# A helical minibinder against a Meloidogyne glucuronosyltransferase

The target is a glucuronosyltransferase from Meloidogyne, the root-knot nematodes, and the sequence used here may represent just one domain of it.

Target sequence: MSNIDHFSNNAAADCSYMSPPDLNLEILDSIHGELKKYFEIAKDYHLIQALCLQQYQVCINELRYYPLYPIFQLIGCKHIVATSNMPLESIYYYYLGLLPNIIHNGIPVVLRRKPNKHGETSSSNNPHELAVSQRKKEIKKFDIFFKQIGENMKIEEKYFKNIIKYVIRFIFVNTQFLIDFEAMSDILIDQEKIINIGGIAIQQNNQALNGQEANIFNFASQNDKQIIFVSFGTMITSQHLTDIQIYNLVKNFSQSNYLFIWAIEDVEYKIFSILDNYNRTNNIFIFNRVDQKAILAHSLTILFISHCGINSSIEAVKYGKPLLCVPFIADQFYNSQALASREVAGIVDKDDNFENLEQYISYAIR

Starting binder, 78 residues: PPPRPVPLSRDTREYINAVIDLLQDQIADGNMTDRQINRVVDAMVAYIERELRRGGNLTPDSRAFLREQIAALRRLRR

Predicted structure:
């Protein structure tokens, strides 16, 4: 009883310094998009006080939801940690003093779909400087908002720059030196905040292939065939491929001397409706789901045609399989370029409709 | 006769200018440690010295530009 009373009194006293401010913050009207709701959490005095009473030791949050980091200070969190499920945006390298070295080593902006073509680059259009300039506009609104909050509530560091530099203890990034640009390991020596943790969630797969998958590999072995594994990840369905793209994929696969295991949802009906003229495709095996690790571990699997998401990239390198990257979204364009710079991947632009895929496959296997 | 002098490419000029301009901005903004500054300076000087060697028949204006950038970088070193 006395220990409970003593603890409760100390927690209440620590959180009682939060006065209910007049939170009519006009800057909030200029903040748009999905992040606005996270700024609005800072106005919920009762929620903040309730969370403060919990005495959190560690608060963890995805870096893109950065308005939560001042809120973690408000609730008294002892250690504030960021995660990123993709390589970092230029603004974080900028505030950590890494961006000139990033640019010097030719490392692309994350989320940039295509590298600049020769002759299209100028200093006024540098992708990293543009990305920083664009993000600084949002940061100005962030700084105004949390400065105003901090006049009434206990926030030690109000400015985005200082939150990145001094408040966030670590930024854990889901990438790995083996699949990132080679220069990144040297670039990151000069700081202690960014830590690559890619592959930590990838568990060993000691399961044997299931019956259907095993039958395909047995057929391949009996007929001196090799297997190419195709998967664009769980977020890419038939809705993300046009009919001509599907047609050309199946055409290229069906004319090949390899067997194809293709993990994709809802494409099988489209294949039948498009490919009356192929009568039978006895070298293409389509599944909604497969054991990707077991397939990649098999010695007869010689190539992985992948969207090159971070986890699939790590698995391919772990099992020593060359990649043919078909990036669709997000960090896949960055990852494909990093893998290609290490000569472990070719890159296919899906907007070319896979017309020359056979040539890309032949080049990648050599 | 010796080959005609060739100017430094626009892409290379823009690259060098971009790194130096950003380095100055980051130093002014207080974002870089002395070690981070010196590593970028040393890497850029080495890069520019390689361009001077590889571009053996560069125009005098391009050579002067490259030497001026080396001098500017060395002034930033800590």
């Amino acid at each position: 009883m006395s220990n409970i009373d003593h603890f409760s009194n100390n927690a209440a006293a620590d959180c009682s310094y939060m006065s209910p401010p007049d939170l009519n913050l006009e800057i909030l009207d200029s903040i748009h998009g999905e992040l606005k709701k996270y700024f609005e959490i800072a106005k919920d005095y009762h929620l903040i006080q309730a969370l403060c009473l919990q005495q959190y030791q560690v608060c963890i949050n995805e870096l893109r939801y950065y308005p939560l980091y001042p809120i973690f200070q408000l609730i008294g969190c002892k250690h504030i940690v960021a995660t990123s499920n993709m390589p970092l945006e230029s603004i974080y390298y900028y505030y950590l003093g890494l961006l000139p070295n990033i640019i010097h080593n030719g490392i692309p902006v994350v989320l940039r779909r295509k590298p600049n073509k020769h002759g299209e680059t100028s200093s006024s259009n540098n992708p990293h400087e543009l990305a920083v300039s664009q993000r600084k506009k949002e940061i100005k609104k962030f700084d105004i908002f949390f400065k105003q909050i901090g006049e009434n509530m206990k926030i030690e560091e109000k400015y985005f720059k200082n939150i990145i530099k001094y408040v966030i203890r670590f930024i854990f990034v889901n990438t790995q030196f083996l699949i990132d640009f080679e220069a990144m390991s040297d670039i990151l020596i000069d700081q202690e905040k960014i830590i690559n943790i890619g592959g930590i969630a990838i568990q060993q797969n000691n399961q044997a292939l299931n019956g259907q998958e095993a039958n395909i590999f047995n057929f391949a072995s009996q007929n001196d065939k090799q297997i190419i594994f195709v998967s664009f990840g769980t977020m890419i369905t038939s809705q993300h491929l046009t009919d001509i793209q599907i047609y050309n994929l199946v055409k290229n696969f069906s004319q090949s001397n390899y067997l194809f295991i293709w993990a994709i949802e809802d494409v099988e009906y489209k294949i039948f409706s498009i490919l009356d003229n192929y009568n039978r495709t006895n070298n293409i095996f389509i599944f909604n789901r497969v054991d990707q690790k077991a397939i990649l571990a098999h010695s007869l699997t010689i190539l992985f045609i992948s969207h090159c998401g971070i986890n699939s990239s790590i698995e391919a390198v772990k099992y020593g399989k060359p990649l043919l990257c078909v990036p669709f979204i997000a960090d896949q364009f960055y990852n494909s370029q990093a893998l290609a710079s290490r000569e472990v991947a070719g890159i296919v632009d899906k907007d070319d409709n896979f017309e020359n895929l056979e040539q890309y496959i032949s080049y990648a296997i050599r | 006769p010796p080959p005609r002098p060739v100017p430094l490419s626009r892409d290379t000029r823009e690259y060098i200018n971009a790194v130096i301009d950003l380095l100055q901005d980051q130093i002014a903004d207080g974002n870089m440690t002395d070690r981070q500054i010196n590593r970028v300076v040393d890497a850029m000087v080495a890069y520019i010295e390689r361009e001077l060697r590889r571009g053996g028949n560069l125009t005098p204006d391009s050579r002067a530009f490259l030497r001026e950038q080396i001098a500017a970088l060395r002034r930033l070193r800590r």

The site centres on a largely helical stretch of the target from Y94 to H104, which offers nonpolar surfaces and accessible backbone groups. Charged target residues lie nearby: K161 and K165, D186 and D190. The binder meets this surface with its first two helices and the loop between them.

All structures and outcomes described here are computed, and none rests on a measurement of affinity. Each round makes one substitution in the parent sequence, meaning the best design so far, and compares the two.

## Round 1: D29E

Binder D29, at the end of helix 1, hydrogen-bonds to target Y94 and, through its backbone, to target K161. With glutamate in its place, the design is predicted to bind more tightly.

E29 keeps the backbone hydrogen bond and adds a salt bridge to K161, while binder D25 takes over the bond to Y94. The extra methylene probably lets the carboxylate reach the lysine. D29E enters the parent sequence.

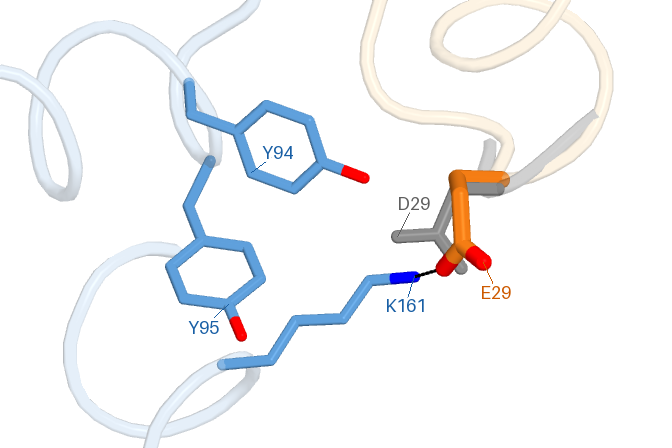
D29E beside target Y94, Y95 and K161, with the old side chain in gray, the new one in orange and target residues in blue. Here and below, any dashes link polar atoms that lie close in one sampled model; the discussion ignores those that don't recur across predictions.

## Round 2: E14N

In helix 1, binder E14 rests against target T121. Exchanging it for the shorter, neutral asparagine leaves predicted binding essentially unchanged.

N14 makes no lasting contact with the target, and binder D25 now also leans on target Y94. The contact with T121 appears to be worth little. The parent sequence keeps E14.

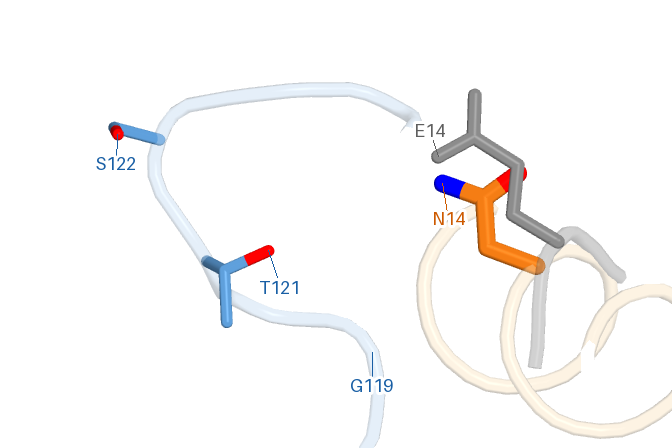
E14N with target G119, T121 and S122.

## Round 3: D25P

Proline replaces binder D25, the helix 1 residue that hydrogen-bonds to target Y94. This variant is predicted to bind far more weakly.

It cannot be placed reliably on the target, so its contacts are unknown. Proline has no side-chain group to bond with Y94 and no amide hydrogen to sustain the helix, and it may distort the segment carrying binder L22 and Q26. These effects cannot be separated here. D25 stays.

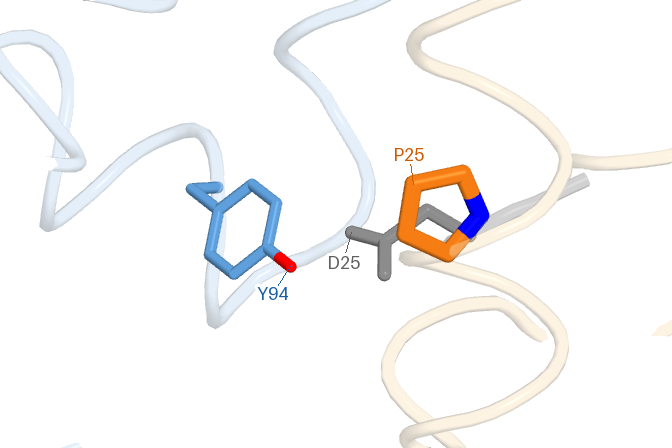
D25P next to target Y94.

## Round 4: A43Y

Binder A43, in helix 2, sets its methyl group against target H104. Weaker binding is predicted when it becomes tyrosine.

Y43 hydrogen-bonds to the backbone of target P100 and N101 and lies against N101 and H104. Elsewhere, however, binder Y15 loses its bond to the H104 backbone, and binder M32 and Q36 lose their packing against target P100 and D190, respectively. The bulky ring plausibly gains its own contacts by displacing others. The substitution is dropped.

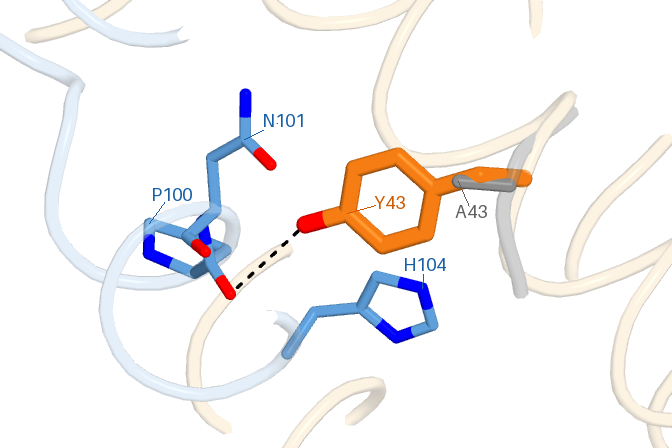
A43Y with target P100, N101 and H104.

## Round 5: Q26E

Binder Q26, in helix 1, hydrogen-bonds to the backbone of target Y94 and nestles against Y94 and P100. Glutamate has nearly the same shape, yet the variant is predicted to bind much more weakly.

No dependable bound arrangement emerges. A likely explanation is that the glutamine amide donates a hydrogen bond to a backbone carbonyl. A carboxylate cannot do so, and it also brings a charge into largely nonpolar surroundings. Q26 is retained.

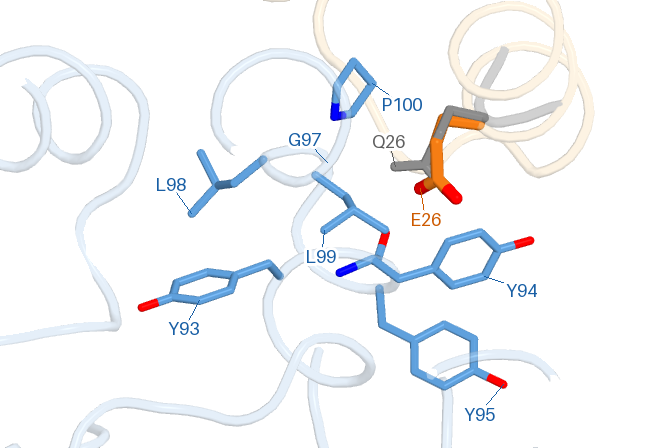
Q26E, laid onto the pose of the parent sequence, among target residues including Y94, G97 and P100.

## Round 6: Y15H

Binder Y15, in helix 1, lies against target I103, H104 and H118, and hydrogen-bonds to both the side chain and the backbone of H104. With histidine here, the design is predicted to bind far more tightly.

H15 simply rests on H104, without those hydrogen bonds. Further along the helix, binder V19 now meets target H104 and binder L22 meets target I103. The smaller ring may let helix 1 settle closer, so that nonpolar packing more than repays the lost bonds. Y15H joins D29E in the parent sequence.

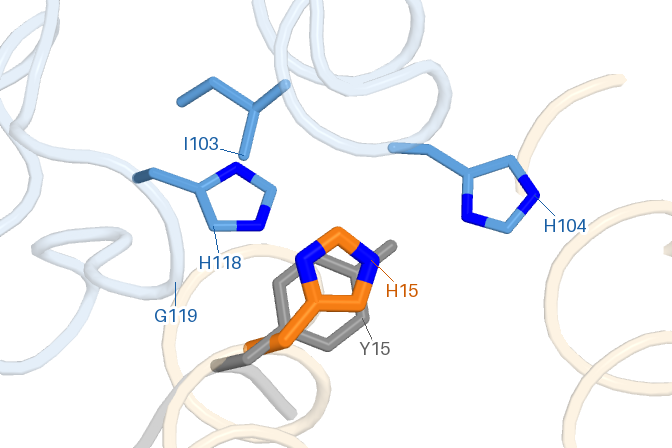
Y15H with target I103, H104, H118 and G119.

## Round 7: A43S

In the current parent sequence, binder A43 of helix 2 only grazes target H104. The serine variant is predicted to bind about as tightly.

S43 forms a hydrogen bond to H104, which perhaps just offsets the cost of taking a hydroxyl out of water. Together with the tyrosine result, this suggests that size matters more than polarity here. Alanine remains.

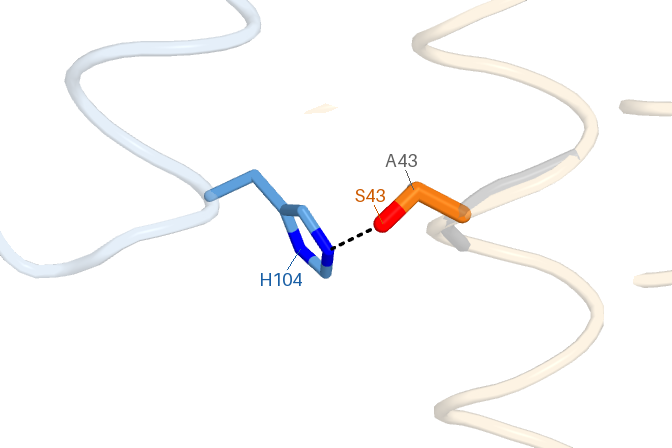
A43S beside target H104.

## Round 8: T59I

Binder T59 occupies a loop and has no persistent contact with the target. Isoleucine makes no appreciable difference to predicted binding.

I59 is equally uninvolved, so its added nonpolar surface presumably has nothing on the target to cover. The substitution is not carried forward.

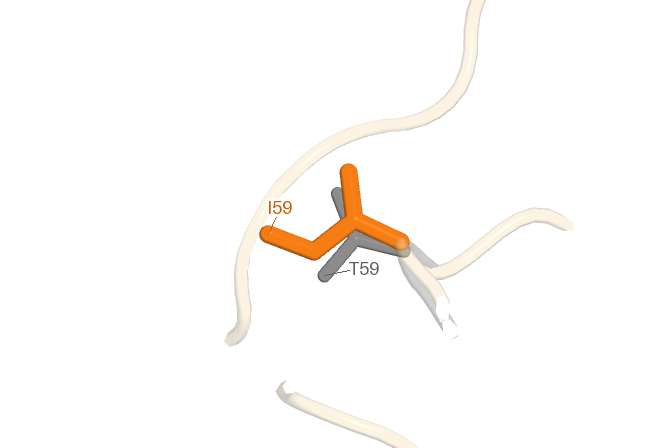
T59I, with no target residue near enough to be drawn.

## Round 9: A18G

Binder A18, in helix 1, brushes target N126 and E129. When its methyl group is removed, predicted affinity holds level.

G18 lightly touches target S123 and E129, and binder L22 loses its packing against target I103. Neither that loss nor the low helix propensity of glycine registers in the outcome, and the contacts do not show why. The parent sequence keeps A18.

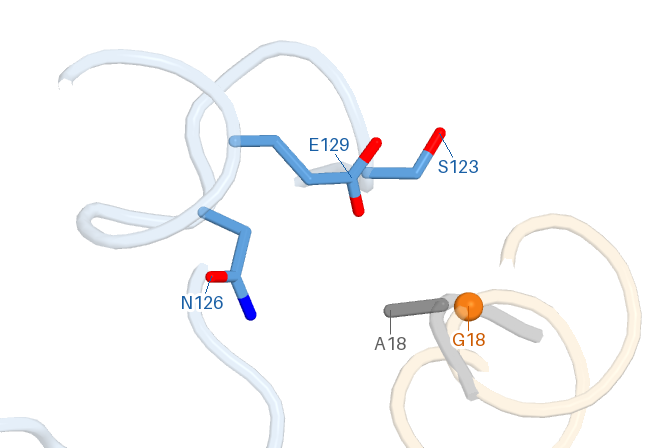
A18G with target S123, N126 and E129.

## Round 10: R35H

Binder R35, early in helix 2, makes only glancing contact with target D190 in the parent sequence. The histidine variant is predicted to bind neither more tightly nor more weakly.

H35 hydrogen-bonds to D190 and sits against it. Binder Q36 and R39 already engage this aspartate, so another partner may add little. R35 stays.

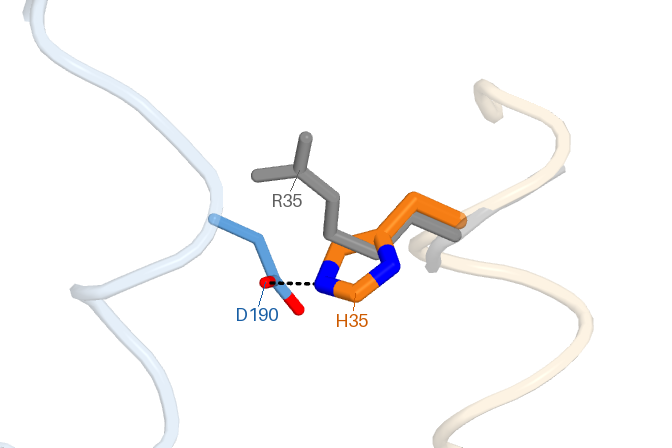
R35H next to target D190.

## Round 11: F65E

Binder F65 belongs to helix 3 and does not steadily engage the target. Trading its aromatic ring for a carboxylate leaves predicted binding much as it was.

E65 also stays clear of the target, although binder E14 gains packing against target S123. Distance from the interface probably explains the tolerance, which says little about the stability of the binder's own fold. F65 is kept.

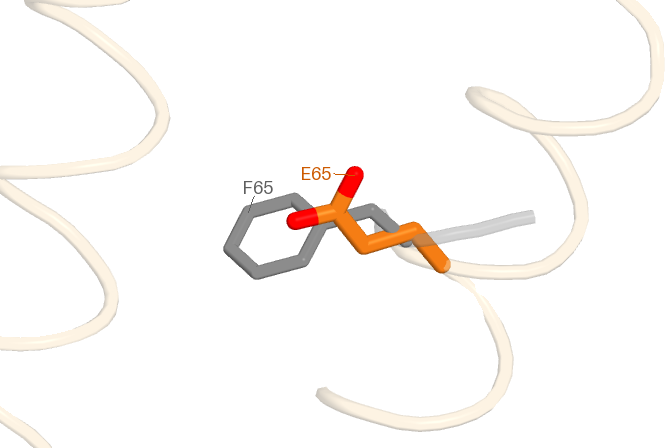
F65E, with no target residue within drawing range.

## Round 12: D11Y

Near the start of helix 1, binder D11 skims target T121. A tyrosine at this position is predicted to bind about equally well.

Y11 makes only faint contact with target H118. At this edge of the interface, the ring seems to find no pocket to fill. The parent sequence is unchanged.

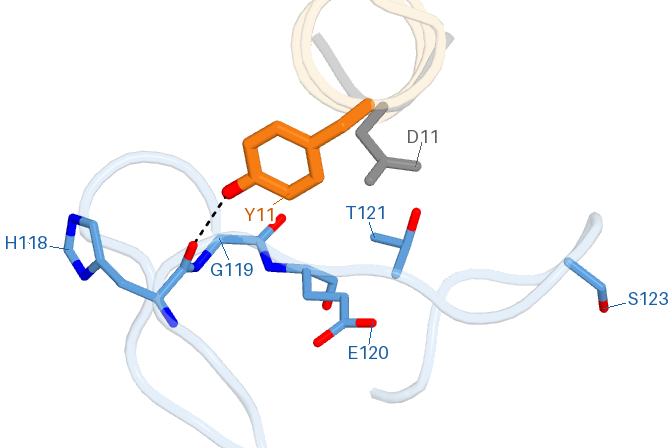
D11Y with target residues including H118, T121 and S123.

## Round 13: Q26R

Arginine replaces binder Q26 in helix 1, where the glutamine bonds to the backbone of target Y94 and fits against Y94 and P100. The prediction is for far weaker binding.

As with glutamate, the variant finds no trustworthy placement. Arginine can donate hydrogen bonds, so donation alone appears insufficient. Since both charges fare badly, the position probably needs a neutral donor of about glutamine's length. Q26 remains.

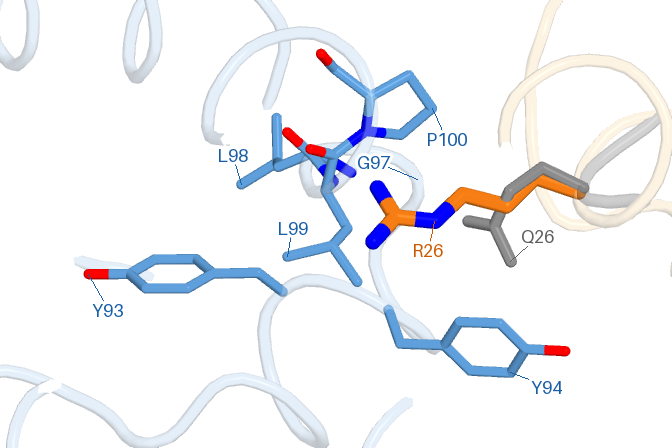
Q26R, laid onto the pose of the parent sequence, among target residues including Y94, L99 and P100.

## Round 14: E14V

Binder E14, in helix 1, now has only marginal contact with target S123 and S124. Predicted binding is about the same with valine.

V14 just reaches S123. Acidic, neutral polar and nonpolar side chains have each proved comparable here, which suggests a peripheral position. E14 is retained.

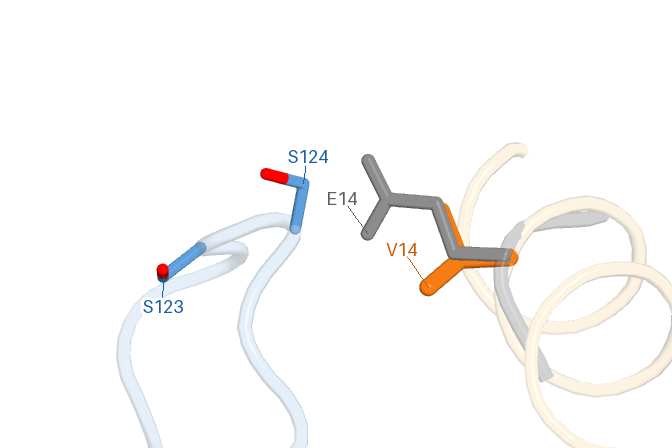
E14V beside target S123 and S124.

## Round 15: D11L

Leucine takes the place of binder D11, the helix 1 residue in slight contact with target T121. The variant is predicted to bind as tightly as the parent sequence, or nearly so.

L11 holds no stable contact with the target. Like tyrosine, it apparently lies too far out to bury useful surface. D11 stays.

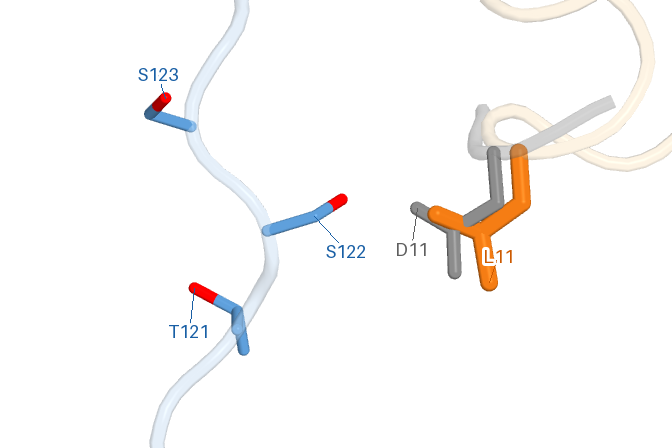
D11L with target T121, S122 and S123.

## The resulting design and what the target wants

The best design carries D29E and Y15H. It is predicted to bind far more tightly than the starting binder, and its interface is modelled with confidence.

Final sequence: PPPRPVPLSRDTREHINAVIDLLQDQIAEGNMTDRQINRVVDAMVAYIERELRRGGNLTPDSRAFLREQIAALRRLRR

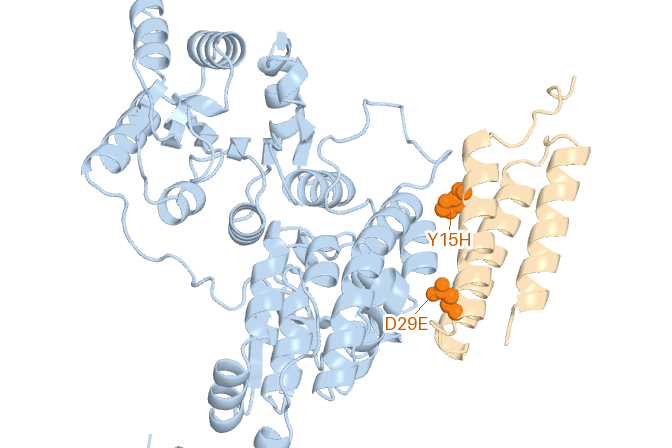
The whole final complex, with the target in pale blue, the binder in pale orange and the side chains from Y15H and D29E as orange spheres.

The predictions favor a binder that fits closely over the target stretch from Y94 to H104. In helix 1, binder L22 covers target Y94, L99, P100 and I103, and binder V19 covers I103 and H104. Binder M32 and V40 close around target P100, while binder H15, M44 and Y47 surround target H104. At position 15, histidine is strongly favored over the larger tyrosine.

Polar contacts frame this packing. Binder Q26 and N31 bond to the backbone of target Y94, binder D25 bonds to its side chain, and binder Q36 and R39 engage the acidic patch formed by target D186 and D190. Position 26 favors the neutral amide of glutamine. Position 29 favors glutamate over aspartate, although the salt bridge to target K161 is no longer among the steady contacts of the final model. Binder positions 19, 22, 31, 32, 36, 39, 40, 44 and 47 are never varied, so their roles are inferred from modelled contacts alone.

The predictions disfavor a charge at binder position 26, proline at 25 and a bulky ring at 43, where alanine or serine fits. They are indifferent to the substitutions tried at 11, 14, 18, 35, 59 and 65. Overall, they favor side chains that let their neighbours pack well, even at the cost of some direct contacts.